# Mutating a minibinder against adenylyl-sulfate kinase

A helix-borne phenylalanine, set among aliphatic side chains, marked the binding site on the target, adenylyl-sulfate kinase from a Cytophagales bacterium. All structures and binding outcomes described here were computed, not measured.

Target sequence: MILWIAGQSKSGKTTLAKEFIKRIPDAVHLDGDRMRDTINKDLGLSQSDREENCWRIARLASELESQGKDVIVSVIAPYRELRWDIKRTIDCNFIILQGGMEHPDYPFEYDECACHSSSRNCAN

Starting binder, 92 residues: QLAKEIGYRIVIPEYSKSQVEKGLLSPKQVKRIRKWARSKGDVIVSISVEDARVVLELPEEDRDSSELTEEQKRIILEFVRNFLGFKIEELQ

Modelled complex:
């Protein structure tokens, strides 16, 4: 199974991920900052690079799961549509932590905004 | 008290296949989540079945901190174990 802990910088994503790693035997931790220091060192901070970072990590998480691993991901993943696309592509559970430090260039898009056409209570 | 401090929220969209298979947002599961949240005393749960969202408002702490409190971490761990199906060893 894959657990993706998303949220703004300083929301506690990595701290929480470490608590899961302690308690899930043989779980693999994919941390956004660690990935940017290693296999994603070529990526910058543009929107396309932030999306590419998330997709590389999602694909790696899916491969590890296919090998029988539980995977804990701690990555900002700020775009709502990106998180939706990842969920449609890989079977993962998102936990979105609110709080932390908002970045002015890529503010975090929470799932709680805007009415949608599929809701029977969307008459407001 | 007019100004409420908002703790961390956990948002769980239904688009995950494992959430659908677990029936997390069925009336039975919604009742289970709400009963569990009441047992925590200070956890506020908001659930939209149509939007496939569960939002847990945790006890208020310094929300600009990079450190979750031990209580906040324990509550999140319990939720994931009880409702997301992860095999989590002893919560200590």
């Amino acid at each position: 199974m894959i657990l993706w802990i998303a949220g703004q910088s300083k929301s506690g994503k990595t701290t929480l991920a470490k608590e899961f790693i302690k308690r899930i035997p043989d779980a693999v931790h994919l941390d956004g900052d660690r990935m940017r220091d290693t296999i994603n060192k070529d990526l910058g901070l543009s929107q396309s690079d932030r999306e590419e970072n998330c997709w590389r990590i999602a694909r790696l998480a899916s491969e590890l799961e296919s090998q029988g691993k539980d995977v804990i991901v701690s990555v900002i993943a700020p775009y709502r549509e990106l998180r939706w696309d990842i969920k449609r592509t890989i079977d993962c559970n998102f936990i979105i932590l609110q709080g932390g430090m908002e970045h002015p260039d890529y503010p975090f898009e929470y799932d709680e905004c805007a009415c949608h056409s599929s809701s029977r209570n969307c008459a407001n | 008290q007019l100004a409420k401090e908002i703790g961390y929220r956990i948002v769980i969209p239904e688009y995950s296949k494992s959430q659908v298979e677990k029936g997390l947002l069925s009336p039975k599961q919604v009742k289970r989540i709400r009963k569990w949240a009441r047992s925590k005393g200070d956890v506020i749960v908001s659930i939209s079945v149509e939007d496939a969202r569960v939002v847990l408002e945790l006890p208020e702490e310094d929300r600009d901190s990079s450190e979750l409190t031990e209580e906040q971490k324990r509550i999140i761990l319990e939720f994931v174990r009880n409702f997301l199906g992860f095999k989590i060893e002893e919560l200590q």

In the starting model, that phenylalanine, target F20, met I76, L77 and V80 of the binder's second helix and I88 of the following loop. The binder's first strand lay by target I96 and Q98. Each trial mutated the parent, meaning the best design up to that point.

## Trial 1: I10Y+Y15S

I10Y+Y15S underperformed the parent in silico. Binder Y15, in the loop after the first strand, had rested against target W84 and K87, whereas serine found no lasting partner. On the strand, tyrosine lost I10's light contact with target I95 and I96, and the binder shifted. Leaving W84 and K87 without an aromatic neighbour may have contributed.

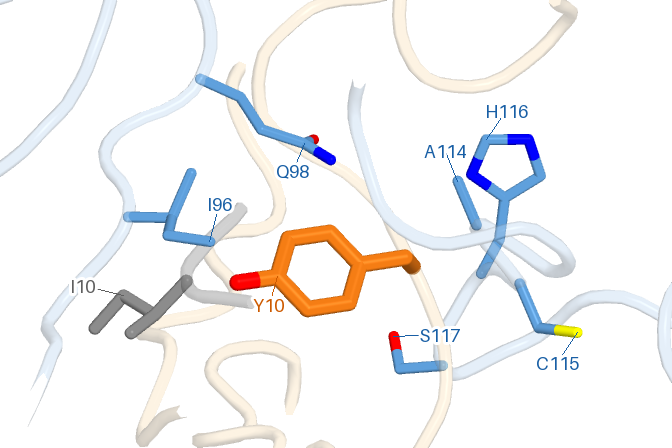
I10Y near target I96 and Q98, with the old binder overlaid on the new placement, the old side chain gray, the new one orange and target residues blue. Only one of the repeated predictions is pictured each time, with dashes for its possible hydrogen bonds; the description keeps to bonds found in a majority of the models.

## Trial 2: S16G+L91V

Predicted binding was weaker with S16G+L91V. Glycine gave up the binder loop's faint contact with target D91, while valine, near the C-terminus, sat more firmly against target R23 as the binder moved. Added loop flexibility may have outweighed that gain.

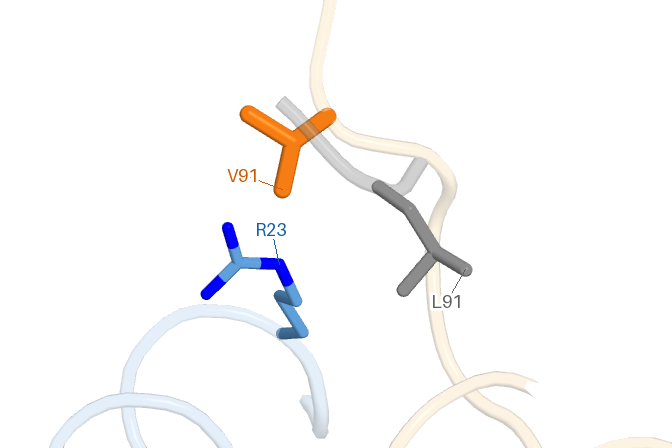
L91V beside target R23.

## Trial 3: L68M+G85D+E89S

L68M+G85D+E89S was expected to reduce affinity sharply. Among these binder loop residues, L68 had contacted target L16, G85 had grazed target M1, and E89 had shared a backbone hydrogen bond with target R23. The variant could not be placed reliably. Glycine allows backbone turns that other residues strain to make, which offered one possible explanation.

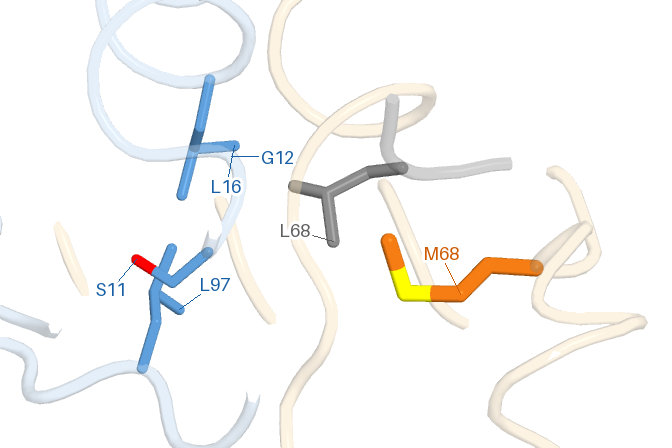
L68M overlaid on the parent complex, near target L16 and L97.

## Trial 4: S16E+E50D+L77E

S16E+E50D+L77E fell far short of the parent in silico and yielded no trustworthy complex. Binder L77 had lain against target E19, F20 and R23, so glutamate probably brought a charge onto a nonpolar surface beside another acid. Binder E50's salt bridge to target R120 and S16's slight contact with target D91 were also at stake.

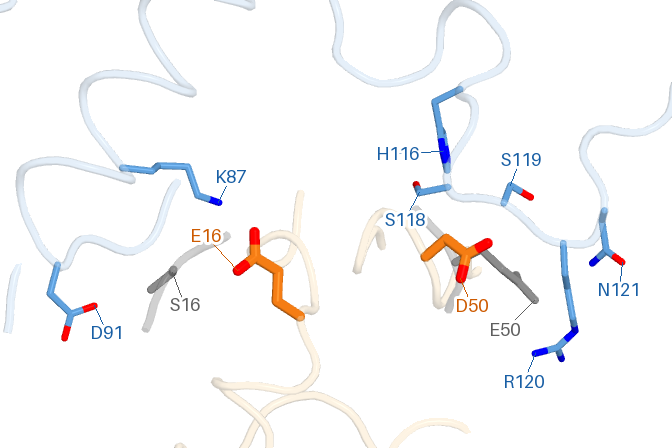
E50D and S16E overlaid on the parent complex, with target K87, D91 and R120.

## Trial 5: Y15N+E90R+Q92R

With Y15N+E90R+Q92R, predicted binding was much weaker, and the binder's position became uncertain. Asparagine removed the ring that had covered target W84 and K87. Both arginines replaced tail residues that had skimmed target R23, so charge repulsion may have added to the loss.

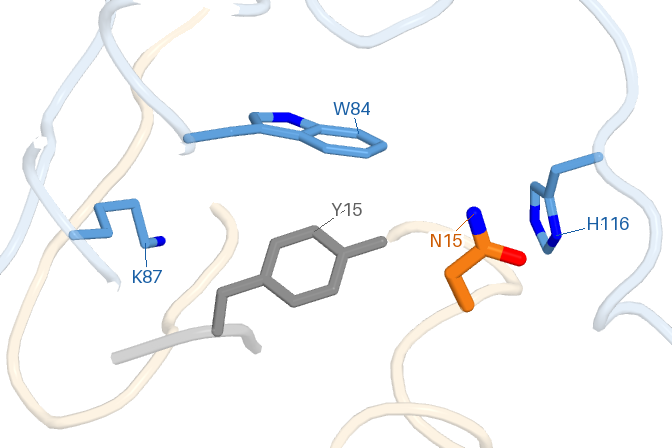
Y15N superimposed on the parent complex, beside target W84 and K87.

## Trial 6: E50N+V80A+K87L

E50N+V80A+K87L was expected to hurt binding severely. No dependable arrangement emerged, leaving only the old contacts as clues. Alanine plausibly underfilled the space binder V80 had occupied against target L3 and F20, and asparagine could not retain the salt bridge to target R120. The binder's own K87 had made only marginal contacts.

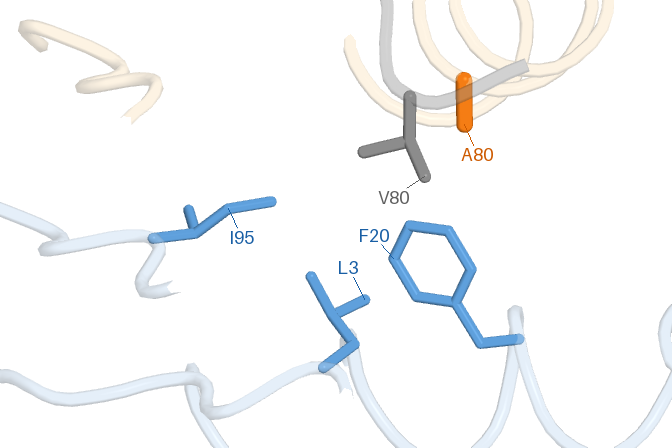
V80A overlaid on the parent complex, facing target L3, F20 and I95.

## Trial 7: V80F+I88E

V80F+I88E underperformed heavily in silico, with no credible binding mode. Binder V80 and I88 had both touched target F20, and I88 also met target R23 and I24. Phenylalanine may have crowded the patch, or glutamate may have been too costly to bury; the pair did not separate these effects.

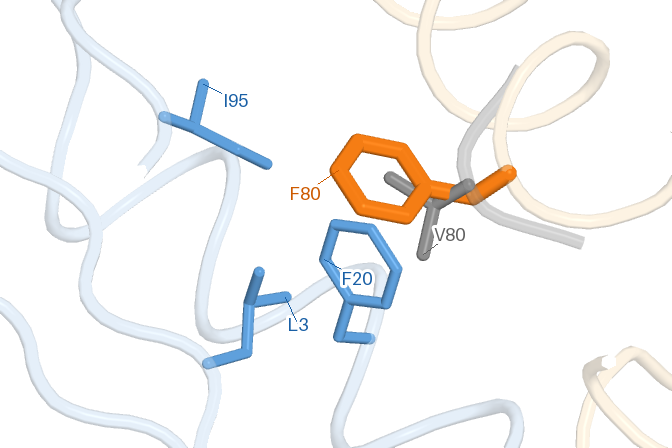
V80F with target L3, F20 and I95.

## Trial 8: K22H+L84E+Q92R

Predicted binding dropped steeply for K22H+L84E+Q92R, and its placement was unresolved. Binder L84, on the second helix, had leaned on target N93, while binder K22 had no regular contact and Q92 very little. A new charge at the edge of the helix's nonpolar face was therefore the likeliest cause, though unproven.

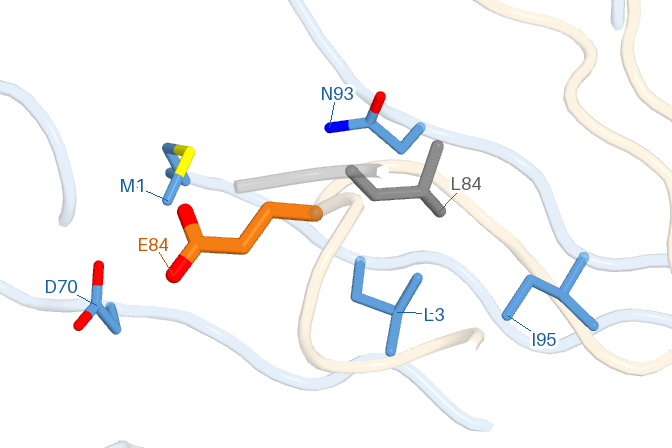
L84E superimposed on the parent complex, near target L3, D70 and N93.

## Trial 9: I12D+D51H

I12D+D51H was expected to reduce affinity. Aspartate on the first strand lost I12's light touch on target F94, and the binder shifted, separating its R9 from target Q98. The new loop histidine reached target W84, and binder R53 gained a salt bridge to target D111. Aspartate's poor fit to strands may have outweighed these gains.

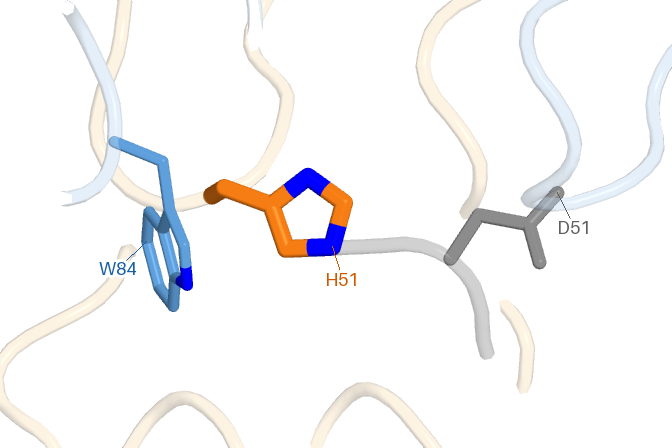
D51H beside target W84, with the old binder overlaid on the new placement.

## Trial 10: K22L+S66I

The parent outperformed K22L+S66I in silico. Binder loop position 22 still had no lasting partner, and isoleucine at 66 met target K10 just as serine had. The binder moved and brought its L2 against target R120, but the contacts did not explain the decline.

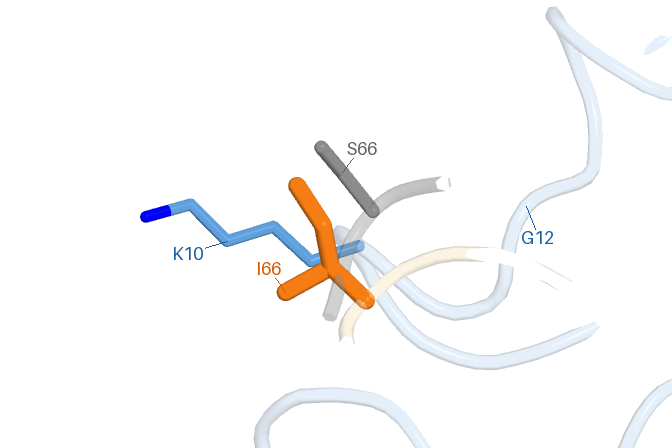
S66I near target K10 and G12.

## Trial 11: E14L+K73R

E14L+K73R outperformed the parent in silico, and both mutations were carried forward. On the second helix, arginine traded K73's salt bridge with target E19 for contact with target T15 and L16. Leucine on the first strand only brushed target K87, as glutamate had.

Elsewhere, binder V11, R53 and L68 gained interactions with target Q98, D111 and L97, respectively. The benefit may have come from closer overall seating, helped by arginine's reach or leucine's suitability for a strand, but neither mutation was tested alone.

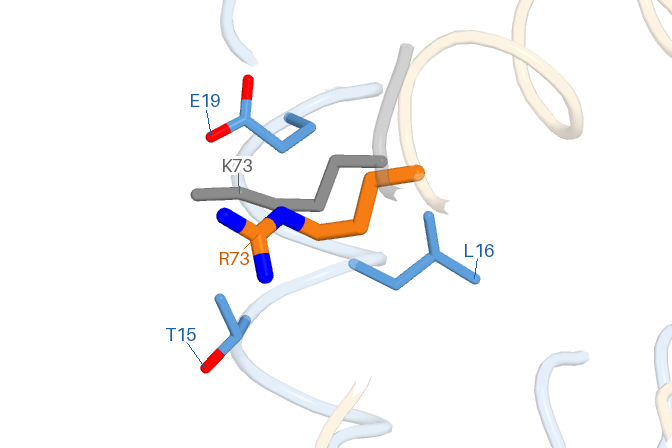
K73R with target T15, L16 and E19.

## Trial 12: S65H+E67Y+L68W

S65H+E67Y+L68W was expected to hurt binding. In this binder loop, H65 stayed free, Y67 spread over target K10, S11 and G12, and W68 hydrogen-bonded to the target S11 backbone while still meeting L97. However, binder Y8 lost its own bond to S11, and binder V11 left target Q98. The larger rings seemed to compete with the first strand.

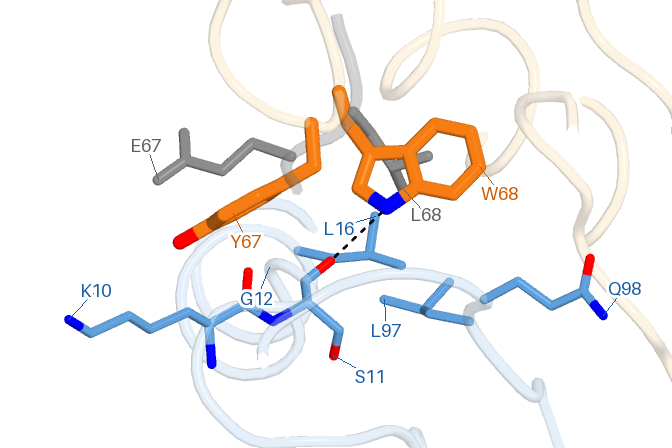
L68W and E67Y among target K10, S11, G12 and L97.

## Trial 13: V55L+R73F+E90Q

V55L+R73F+E90Q gave far weaker predicted binding and no reliable complex. Binder R73 had lain along target T15 and L16, whereas V55 on the third strand had only grazed target E112, and binder E90 had no stable partner. A rigid ring may have fitted poorly where flexible, positive lysine and arginine had both been accommodated.

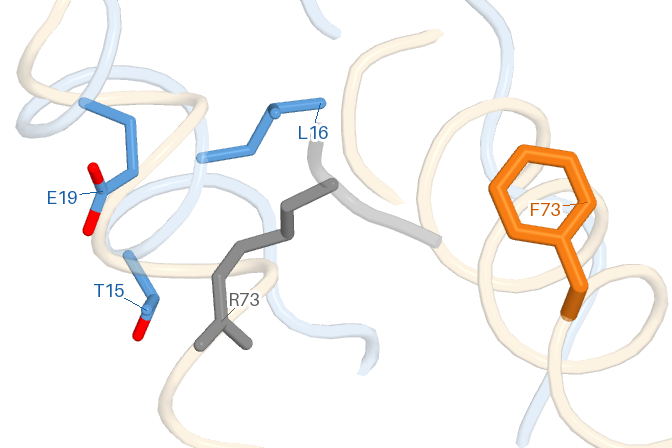
R73F overlaid on the parent complex, by target T15, L16 and E19.

## Trial 14: E5S+S66M+K87N

E5S+S66M+K87N left predicted binding essentially unchanged, so the parent was kept. Methionine turned binder S66's glancing contacts into closer ones with target G100 and M101, including a backbone hydrogen bond to G100. The other two loop mutations changed no contacts of their own. The added interactions brought no evident net benefit.

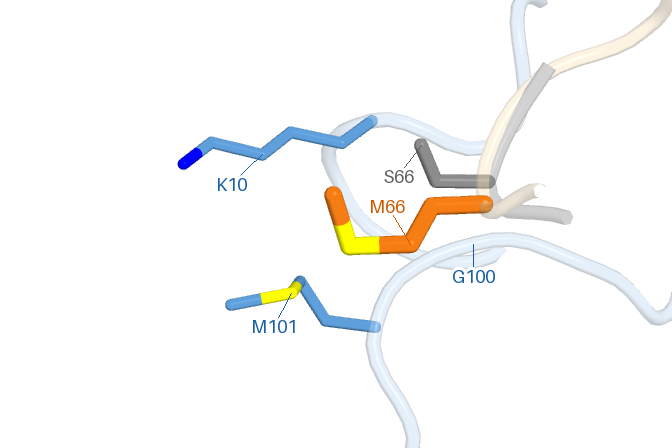
S66M beside target K10, G100 and M101.

## Trial 15: P13Y+Y15S+S66D

P13Y+Y15S+S66D was expected to enhance affinity and became the new parent. On the first strand, tyrosine kept proline's contacts with target K87, F94 and I96, reached target W84 and hydrogen-bonded to target D111. Its backbone also paired with target F94, plausibly because tyrosine has the amide hydrogen that proline lacks.

Binder position 15, now serine, moved from target W84 and K87 to D91 and C92, with a backbone hydrogen bond to N93. Binder D66 settled against target G100. Binder R53 lost its salt bridge to target D111, and binder I76 left target F20.

Y15S had also appeared in trial 1, where predicted binding weakened. Here Y13 probably took over the aromatic role and freed position 15, although no variant isolated that effect.

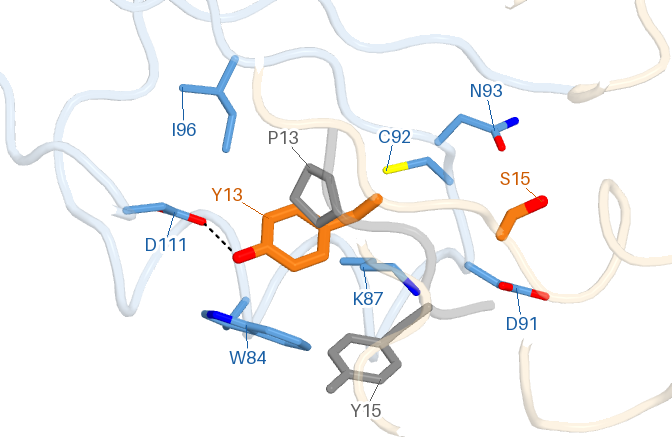
P13Y and Y15S with target W84, K87, D91, N93 and D111.

## Trial 16: L14M+R53E+I88L

L14M+R53E+I88L performed on a par with the parent in silico and was not adopted. Binder M14 preserved a backbone hydrogen bond to target K87, and L88 kept isoleucine's contacts with target F20, R23 and I24. Reversing the charge at binder position 53 removed a salt bridge to target E112, suggesting that it mattered little or that its loss was offset.

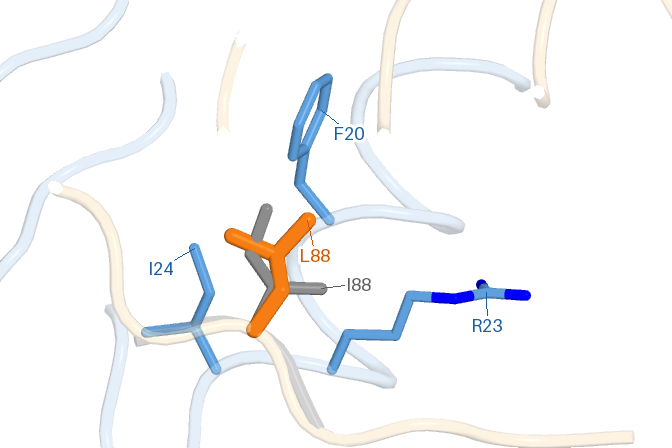
I88L against target F20, R23 and I24.

## The resulting design

The best design came from trial 15 and carried P13Y+E14L+Y15S+S66D+K73R. Its predicted binding was far stronger than the starting binder's, and its interface was modelled with confidence.

Final sequence: QLAKEIGYRIVIYLSSKSQVEKGLLSPKQVKRIRKWARSKGDVIVSISVEDARVVLELPEEDRDSDELTEEQRRIILEFVRNFLGFKIEELQ

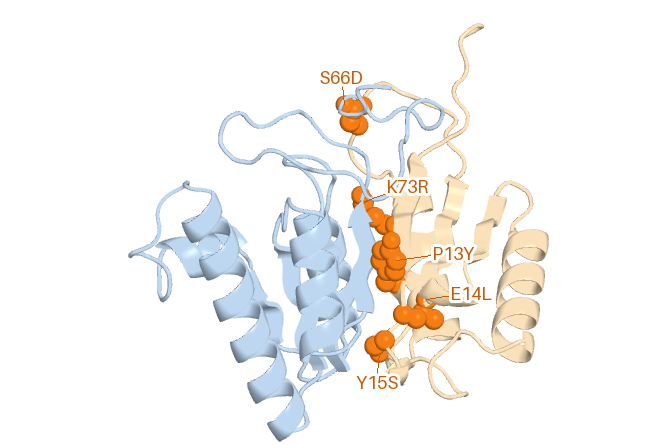
The whole final complex, with the target pale blue, the binder pale orange and side chains that differ from the start as orange spheres.

## What the predictions favored

The predictions favored medium-sized nonpolar side chains over target L3, L16, F20 and I24, supplied by binder L68, I76, L77, V80 and I88, with L84 and the aromatic F86 alongside. Leucine appeared acceptable at 88. At binder position 73, a long, flexible, positive side chain suited the surface by target T15 and L16.

They also favored a binder strand paired through its backbone with target F94 and I96, and an aromatic ring against target W84 and K87. The best arrangement put tyrosine at binder position 13 and a small serine at 15. Extra contacts from larger residues at binder positions 66 to 68 came with no predicted gain.

Because every trial combined mutations, the cautions remained inferences. The binder changes to avoid were glutamate at 77, 84 or 88, a much smaller or larger residue at 80, phenylalanine at 73, aspartate at 12, and removal of the tyrosine facing target W84 without a replacement.